# Shaping a nanobody against a DUF86 domain-containing protein

The target, a DUF86 domain-containing protein from Rhizobiaceae: MNSDRIRYLLDRIERAASEAKTMIETVDKAAFLDDIVVQRAVGMSLLMASEAAAQLIKLSPEFVAEHPDIPWNAIRGMRNRIAHEYFDINLERVWDTVKTDVPDLLSRLYLLRNWRAQGE

The starting binder, a nanobody of 125 residues: QVQLVESGGGVVQTGDSLMLSCTVSGHTFSKSALGWFRQTPRKQREFVAAISPDGSSTIYGNSVKGRFTVSRDNAKNMVYLRMNSLKPEDTAVYFCAVLGLLGGSWDNPDDYFYWGQGTQVTVSS

Here is the predicted structure of the unmutated complex.
């Protein structure tokens, strides 16, 4: 019942996070820090991932509790940072988030989907 | 992939000192704040200490202030918690954690992206 909606929200998190990663693959840090268009595109993608995570937490606290290796609350917390603090946000931290944390998150999401496909 | 491994836990007596270590693998270590948390059964994780990315700022939970010291060695990707004047109330599983994503409050466990498996500290009366 909720499994289709959970899968949909997981796909949304993964797609948005993957888009953020892709947006900066072709630029270096200096270019990112000087390009407001890329900065805002990345910010929107992170916001979309965080919003999908917030919806998943609300939809199924049980699923979230079963998968503590995904940092659900930390992903949701990005929403508040972006929505309320973006003009004061440290752009170097945004860069580091997309270069390091987002790839790690994507690999965790991949393992979660792989585990379910094999064990479900 | 970022991994945190705590070590240095054990059984000690009231009044003893103990130093916990956390090895953090991953290339963002020096750019992230780190925290120590502890947990007893049936309780939420309690904030113990946190340290800024460059080590210049620290904050402590009220129950450990003045007794515990957090430090870091960015060249070795290590964070430490020196615990002095240990009390039975300090008995818990201790976790190190790293802020990630867009950061957050250093004392809020919900804002930490990376967590270790924990190390047990037991303080006998």
């Amino acid at each position: 019942m909720n499994s289709d909606r959970i899968r949909y929200l997981l796909d949304r998190i993964e797609r948005a996070a993957s888009e953020a990663k892709t947006m900066i693959e072709t630029v270096d840090k200096a270019a990112f820090l000087d390009d407001i268009v890329v900065q805002r595109a990345v910010g929107m993608s992170l916001l979309m991932a965080s919003e999908a995570a917030a919806q998943l937490i609300k939809l199924s606290p049980e699923f979230v509790a079963e998968h503590p290796d995904i940092p659900w609350n930390a992903i949701r917390g990005m929403r508040n940072r972006i929505a309320h603090e973006y003009f004061d946000i440290n752009l170097e931290r945004v860069w580091d988030t997309v270069k390091t944390d987002v790839p790690d998150l994507l690999s965790r999401l991949y393992l979660l989907r792989n585990w379910r496909a094999q064990g479900e | 992939q970022v991994q945190l491994v705590e070590s240095g836990g054990g059984v000690v007596q009231t009044g003893d000192s103990l130093m916990l270590s956390c090895t953090v693998s991953g290339h963002t270590f020096s750019k992230s704040a780190l925290g120590w948390f502890r947990q007893t059964p049936r309780k939420q994780r309690e904030f113990v200490a946190a340290i800024s990315p460059d080590g210049s700022s620290t904050i402590y939970g009220n129950s450990v202030k003045g007794r515990f010291t957090v430090s870091r060695d960015n060249a070795k990707n290590m964070v430490y918690l020196r615990m002095n004047s240990l009390k039975p109330e300090d008995t818990a599983v201790y976790f190190c954690a790293v802020l990630g994503l867009l950061g957050g409050s250093w004392d809020n466990p919900d804002d930490y992206f990376y967590w270790g498996q924990g190390t047990q500290v037991t303080v006998s009366s």

The site is mostly helical. Target A74, I75, M78 and I82 offer a nonpolar surface beside R81, while target D96, D101 and D104 form an acidic stretch. The binder's CDR3 loop rests L101, L102 and F113 on the nonpolar part, and its CDR1 loop reaches target D96 and T100.

Numbering runs sequentially along each chain and follows no antibody scheme. All structures and binding effects here come from computation, not measurement. Each variant is built on, and compared with, the best design so far, called the template.

## The CDR3 leucines

Is binding preserved in the L102E variant? No, predicted binding falls sharply. Binder L102 nestles among target L46, M78, I82, I89 and V94, whereas the variant cannot be placed reliably. Burying a charge in such oily surroundings is probably too costly, even with target R81 nearby.

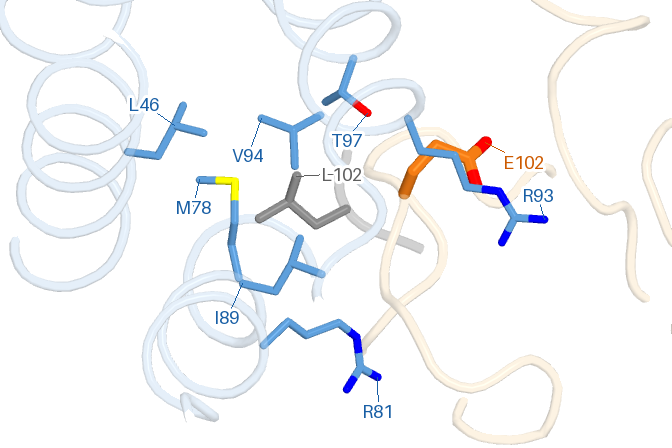
L102E, with the old side chain gray, the new one orange, and target residues including M78, R81 and V94 blue. In every panel, a dashed line is a polar contact in that particular model; the discussion ignores those that don't recur across predictions.

What's the predicted effect of L101V on binding? Negative, and strongly so. Binder L101 touches target A74, I75 and M78, and its backbone hydrogen-bonds to target D101. With valine, no dependable complex emerges. Valine branches right beside the backbone and may fit poorly despite being nonpolar.

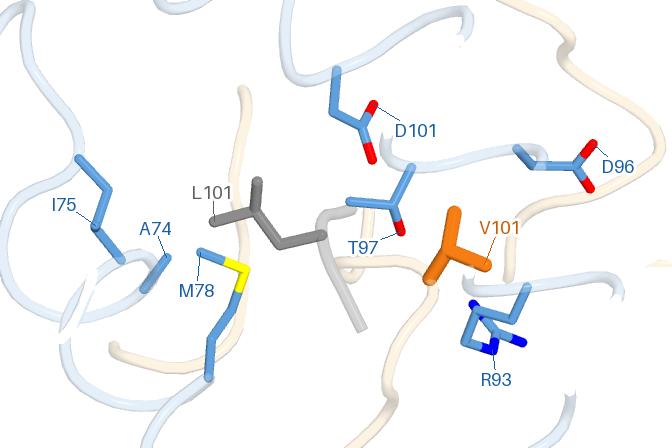
L101V laid onto the template's pose, near target A74, M78 and D101.

## Around the target's acidic stretch

S32R with F113W: keep or toss? Keep; predicted binding improves, and this becomes the template. Binder S32 has no stable partner, but R32 forms a salt bridge with target D101. The larger ring of W113 reaches target I75 and M78, while binder L101 leaves them for target D96. Either change could be responsible, or both.

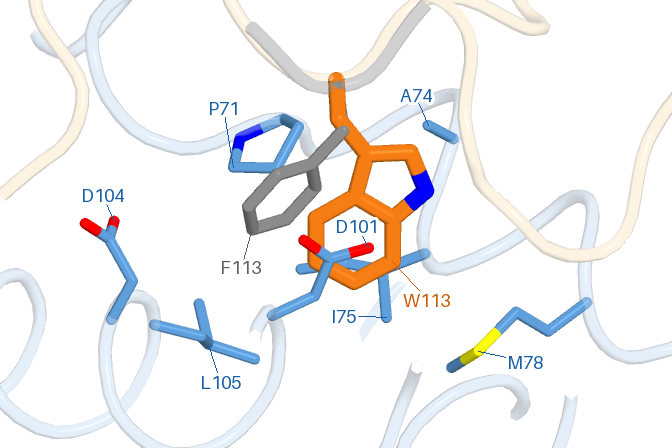
F113W among target P71, A74, I75, M78 and D101.

Is L101A an upgrade or a downgrade? A predicted upgrade, and it enters the template. The leucine by now rests only on target D96. Alanine touches target D96 and T97 and restores the backbone hydrogen bond to target D101, while binder R32 gains a salt bridge to target D96. A small side chain seems to let the loop settle closer.

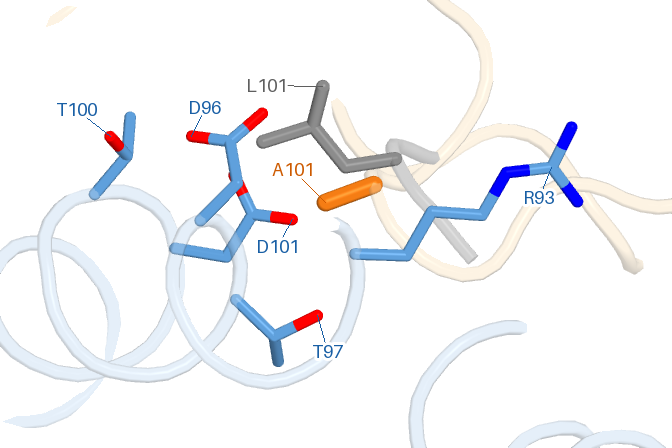
L101A beside target D96, T97 and D101.

## CDR1 and the middle of CDR3

Is the effect of T28S on affinity positive, negative, or null? Essentially null, as modelled, so the template stands. Neither threonine nor serine holds a lasting contact with the target. Binder R32 trades its salt bridge to target D96 for a hydrogen bond to target T100.

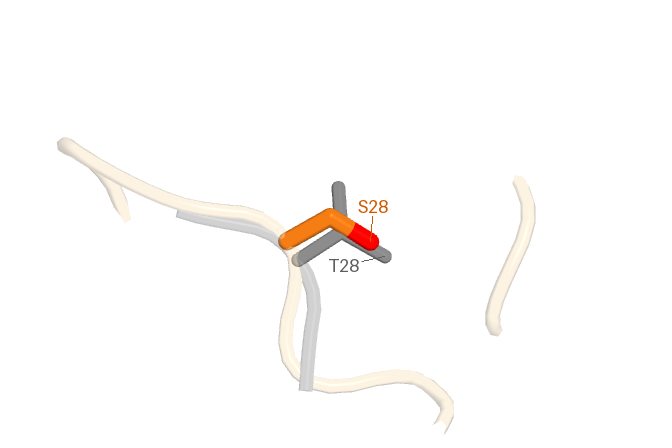
T28S, with no target residue near enough to draw.

Does G103K preserve binding? No, it is predicted to reduce it. The glycine only grazes target R81 and R93, while lysine makes a backbone hydrogen bond to that R81. Positive charge near arginines, or the loss of glycine's flexibility, may outweigh the new bond.

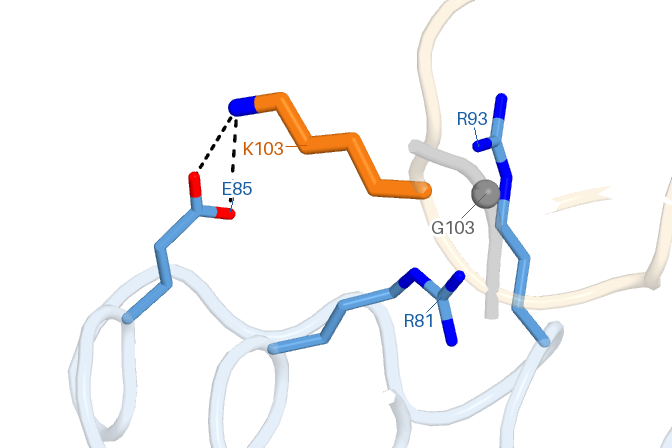
G103K near target R81, E85 and R93.

What is the effect of F29L? Neutral for predicted binding, and the template keeps F29. The ring merely brushes target T100 and leucine finds no steady partner, so little seems to be at stake.

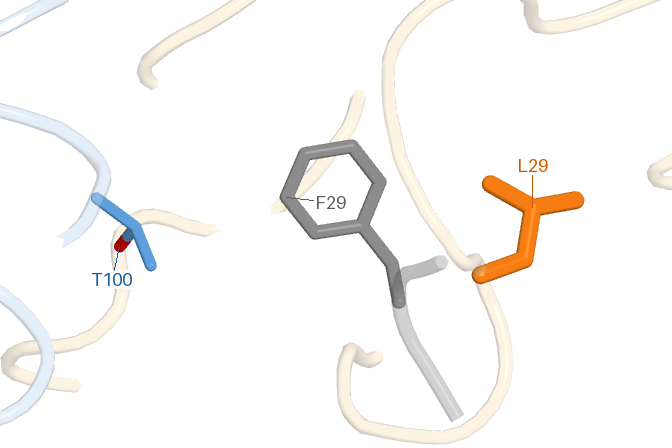
F29L beside target T100.

## The far end of CDR3

D110W with W113Y: keep or toss? Toss; computed binding is far worse. Binder D110 hydrogen-bonds to target N73, pairs backbones with target A74 and forms a salt bridge with target R76; tryptophan just leans on N73. Tyrosine at binder 113 loses target M78 and L105. Polar and nonpolar contacts vanish together, so neither change can be singled out.

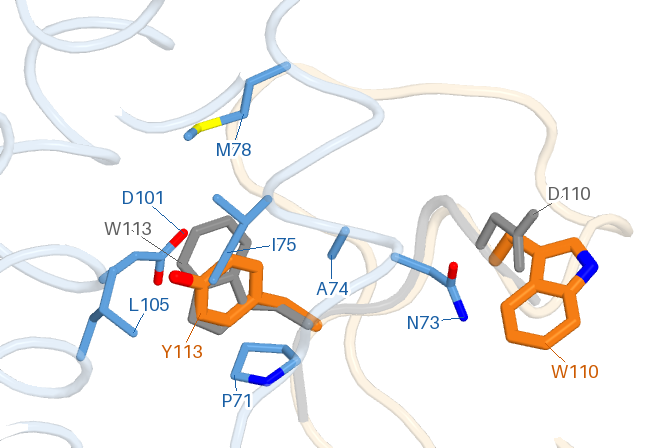
D110W and W113Y with target P71, N73, A74 and M78.

Is W113R an upgrade or a downgrade? A large predicted downgrade. The tryptophan covers target P71, A74, I75, M78 and L105, and the arginine variant finds no convincing position. Although acidic residues lie close, this patch appears to need a broad nonpolar face.

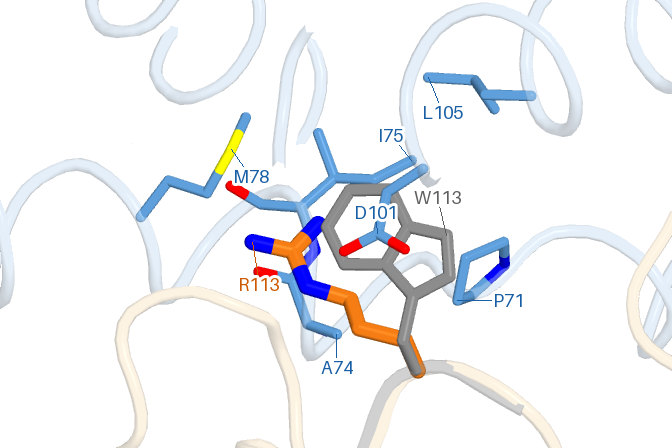
W113R laid onto the template's pose, near target P71, I75, M78 and L105.

## CDR3 between target D101 and R81

Is the effect of G100A on affinity positive, negative, or null? Positive in the prediction, and the change is carried forward. Both residues only skim target D101. Elsewhere, binder W113 gains a hydrogen bond to target D104, and binder Y114 to the backbone of target T100, while the binder's N-terminus loses contacts. Alanine may help indirectly by stiffening the loop.

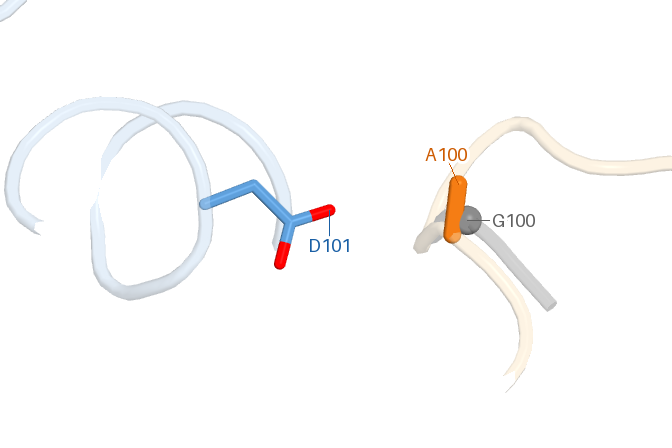
G100A beside target D101.

Is binding preserved with L102Q? No, modelled binding is reduced. Glutamine keeps leucine's contacts with target M78 and R81 and hydrogen-bonds to the backbone of target A74, but lets go of target I82 and R93. As with glutamate, a polar group seems a poor match here.

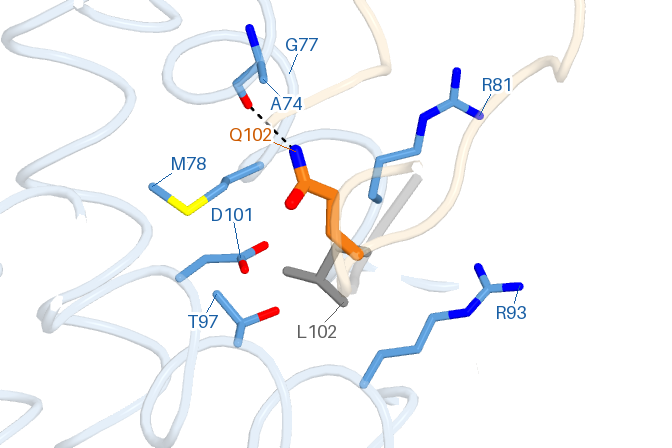
L102Q among target A74, M78, R81 and R93.

What's the effect of R32S with G104L, in brief? Strongly negative for predicted binding, with no trustworthy placement on the target. Serine cannot make the arginine's salt bridges to target D96 and D101, and leucine adds bulk where glycine grazes target R81. Either could do the damage.

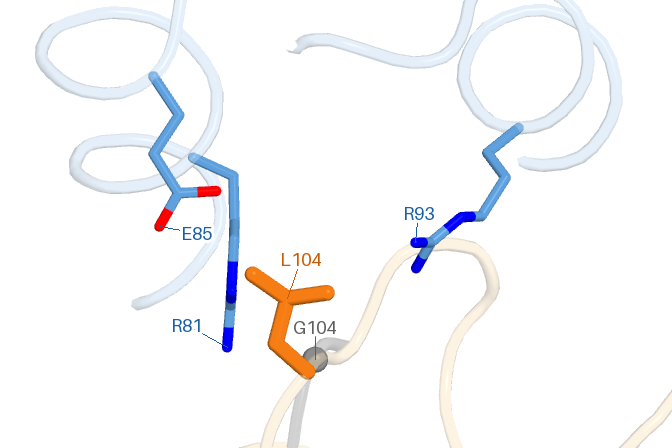
G104L laid onto the template's pose, near target R81, E85 and R93.

G104A: keep or toss, binding-wise? Either. Expected binding is about the same, and glycine stays. Alanine brushes target R81 as glycine does, and target R93 just as lightly, suggesting room for a methyl group but no reward.

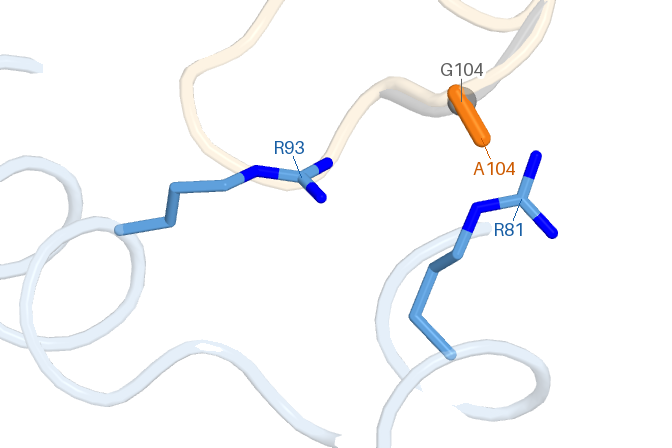
G104A near target R81 and R93.

Is F29Y with G104M an upgrade or a downgrade? A downgrade, as computed. The tyrosine finds no lasting contact. Methionine settles against target R81, while binder L102 loses target R81 and I82 and picks up I89. Bulk at binder 104 may displace that leucine, though the tyrosine could also contribute.

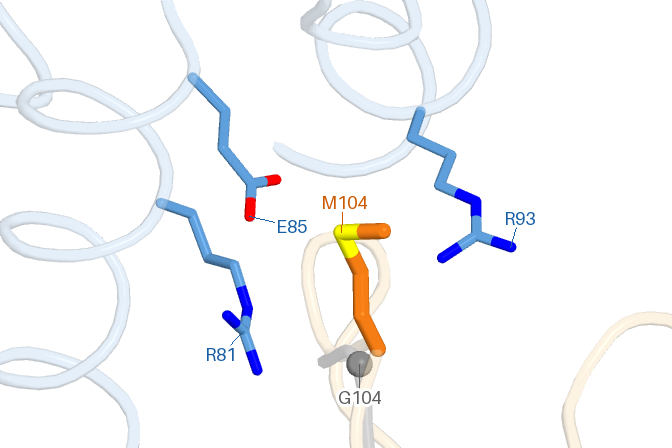
G104M near target R81, E85 and R93.

## The CDR3 flank and the surface around target D96

Is the effect of Y112L on affinity positive, negative, or null? Strongly negative in the prediction. Both side chains hardly reach target P71 and A74, so direct contacts don't explain it. Binder R32 loses target D96, and binder Y114 loses its bond to target T100, hinting that the tyrosine supports the loop's shape.

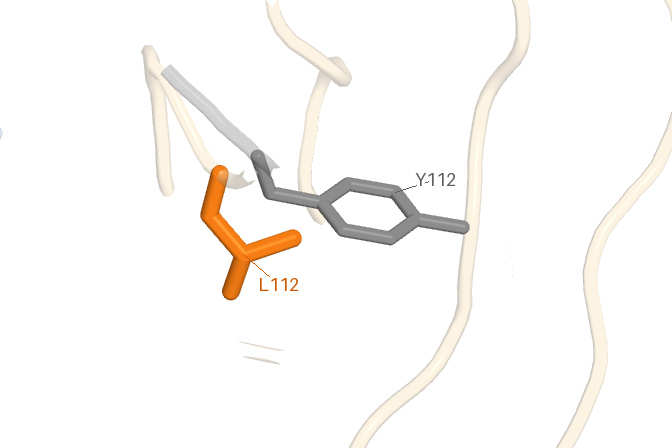
Y112L, with no target residue near enough to draw.

Is binding preserved when A101L brings leucine back? No, predicted binding drops. Leucine keeps target D96 but gives up target T97 and the backbone hydrogen bond to target D101, and binder R32 loses its salt bridge to D96. This mirrors L101A and again points to a preference for a small residue.

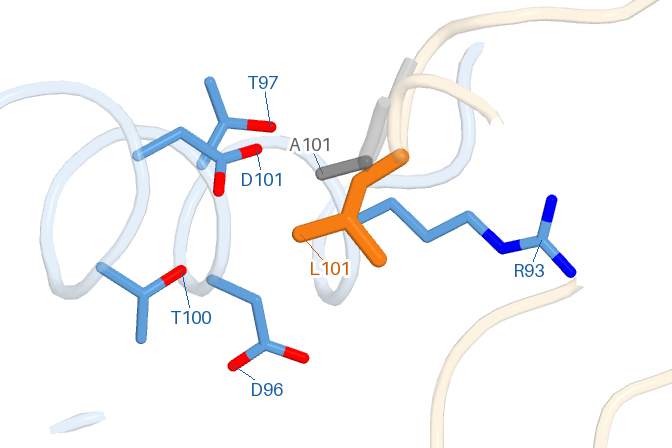
A101L beside target D96, T97 and D101.

What's the effect of F29D? Neutral, by prediction, so the template is unchanged. Where phenylalanine grazes target T100, aspartate forms a salt bridge with target K29 and backbone hydrogen bonds to target D96 and T100. Repulsion from that same D96 may cancel the gains.

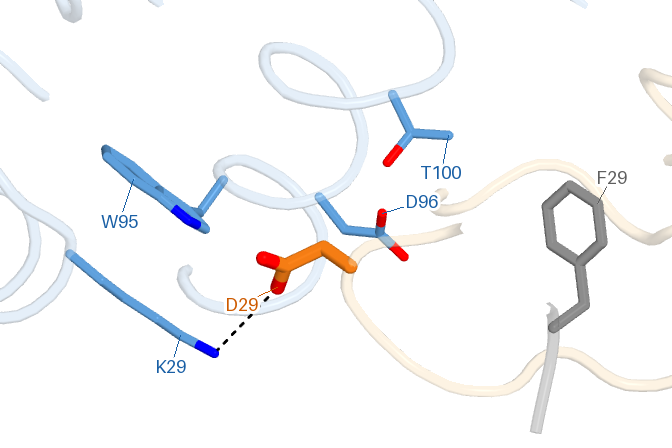
F29D, with the template laid onto the new pose, near target K29, W95, D96 and T100.

## The whole interface

The best design carries S32R, G100A, L101A and F113W. It is predicted to bind far better than the starting nanobody, and its interface is modelled with confidence.

Its sequence: QVQLVESGGGVVQTGDSLMLSCTVSGHTFSKRALGWFRQTPRKQREFVAAISPDGSSTIYGNSVKGRFTVSRDNAKNMVYLRMNSLKPEDTAVYFCAVLAALGGSWDNPDDYWYWGQGTQVTVSS

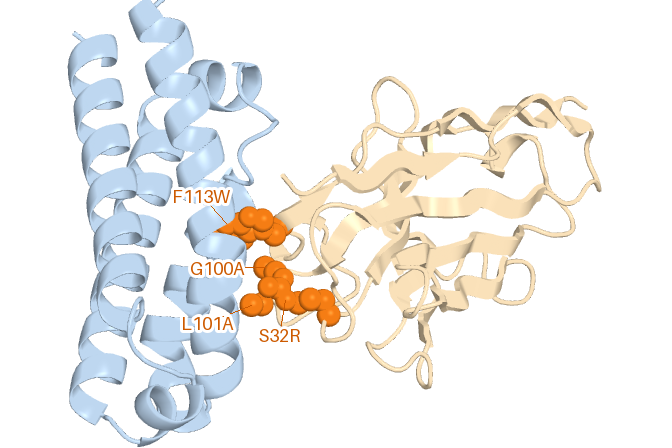
The final complex, with the target pale blue, the binder pale orange and the side chains that differ from the start as orange spheres.

So what does this target want from a binder? The predictions favor leucine at binder 102, against target M78 and I82, and tryptophan at 113, over target P71, A74 and I75. They favor arginine at 32, facing target D96 and D101, although its benefit is not separated from the tryptophan's. Alanine suits binder 100 and 101, with the backbone of 101 bonding to target D101.

Binder D110, D111 and Y114 supply polar contacts to target N73, R81 and D101 respectively, and binder Y112 is worth keeping despite scarcely meeting the target. Binder 28 and 29 tolerate the single changes tried. The predictions argue against polar residues at 102, valine or leucine at 101, lysine at 103, arginine at 113 and, less certainly, bulk at 104.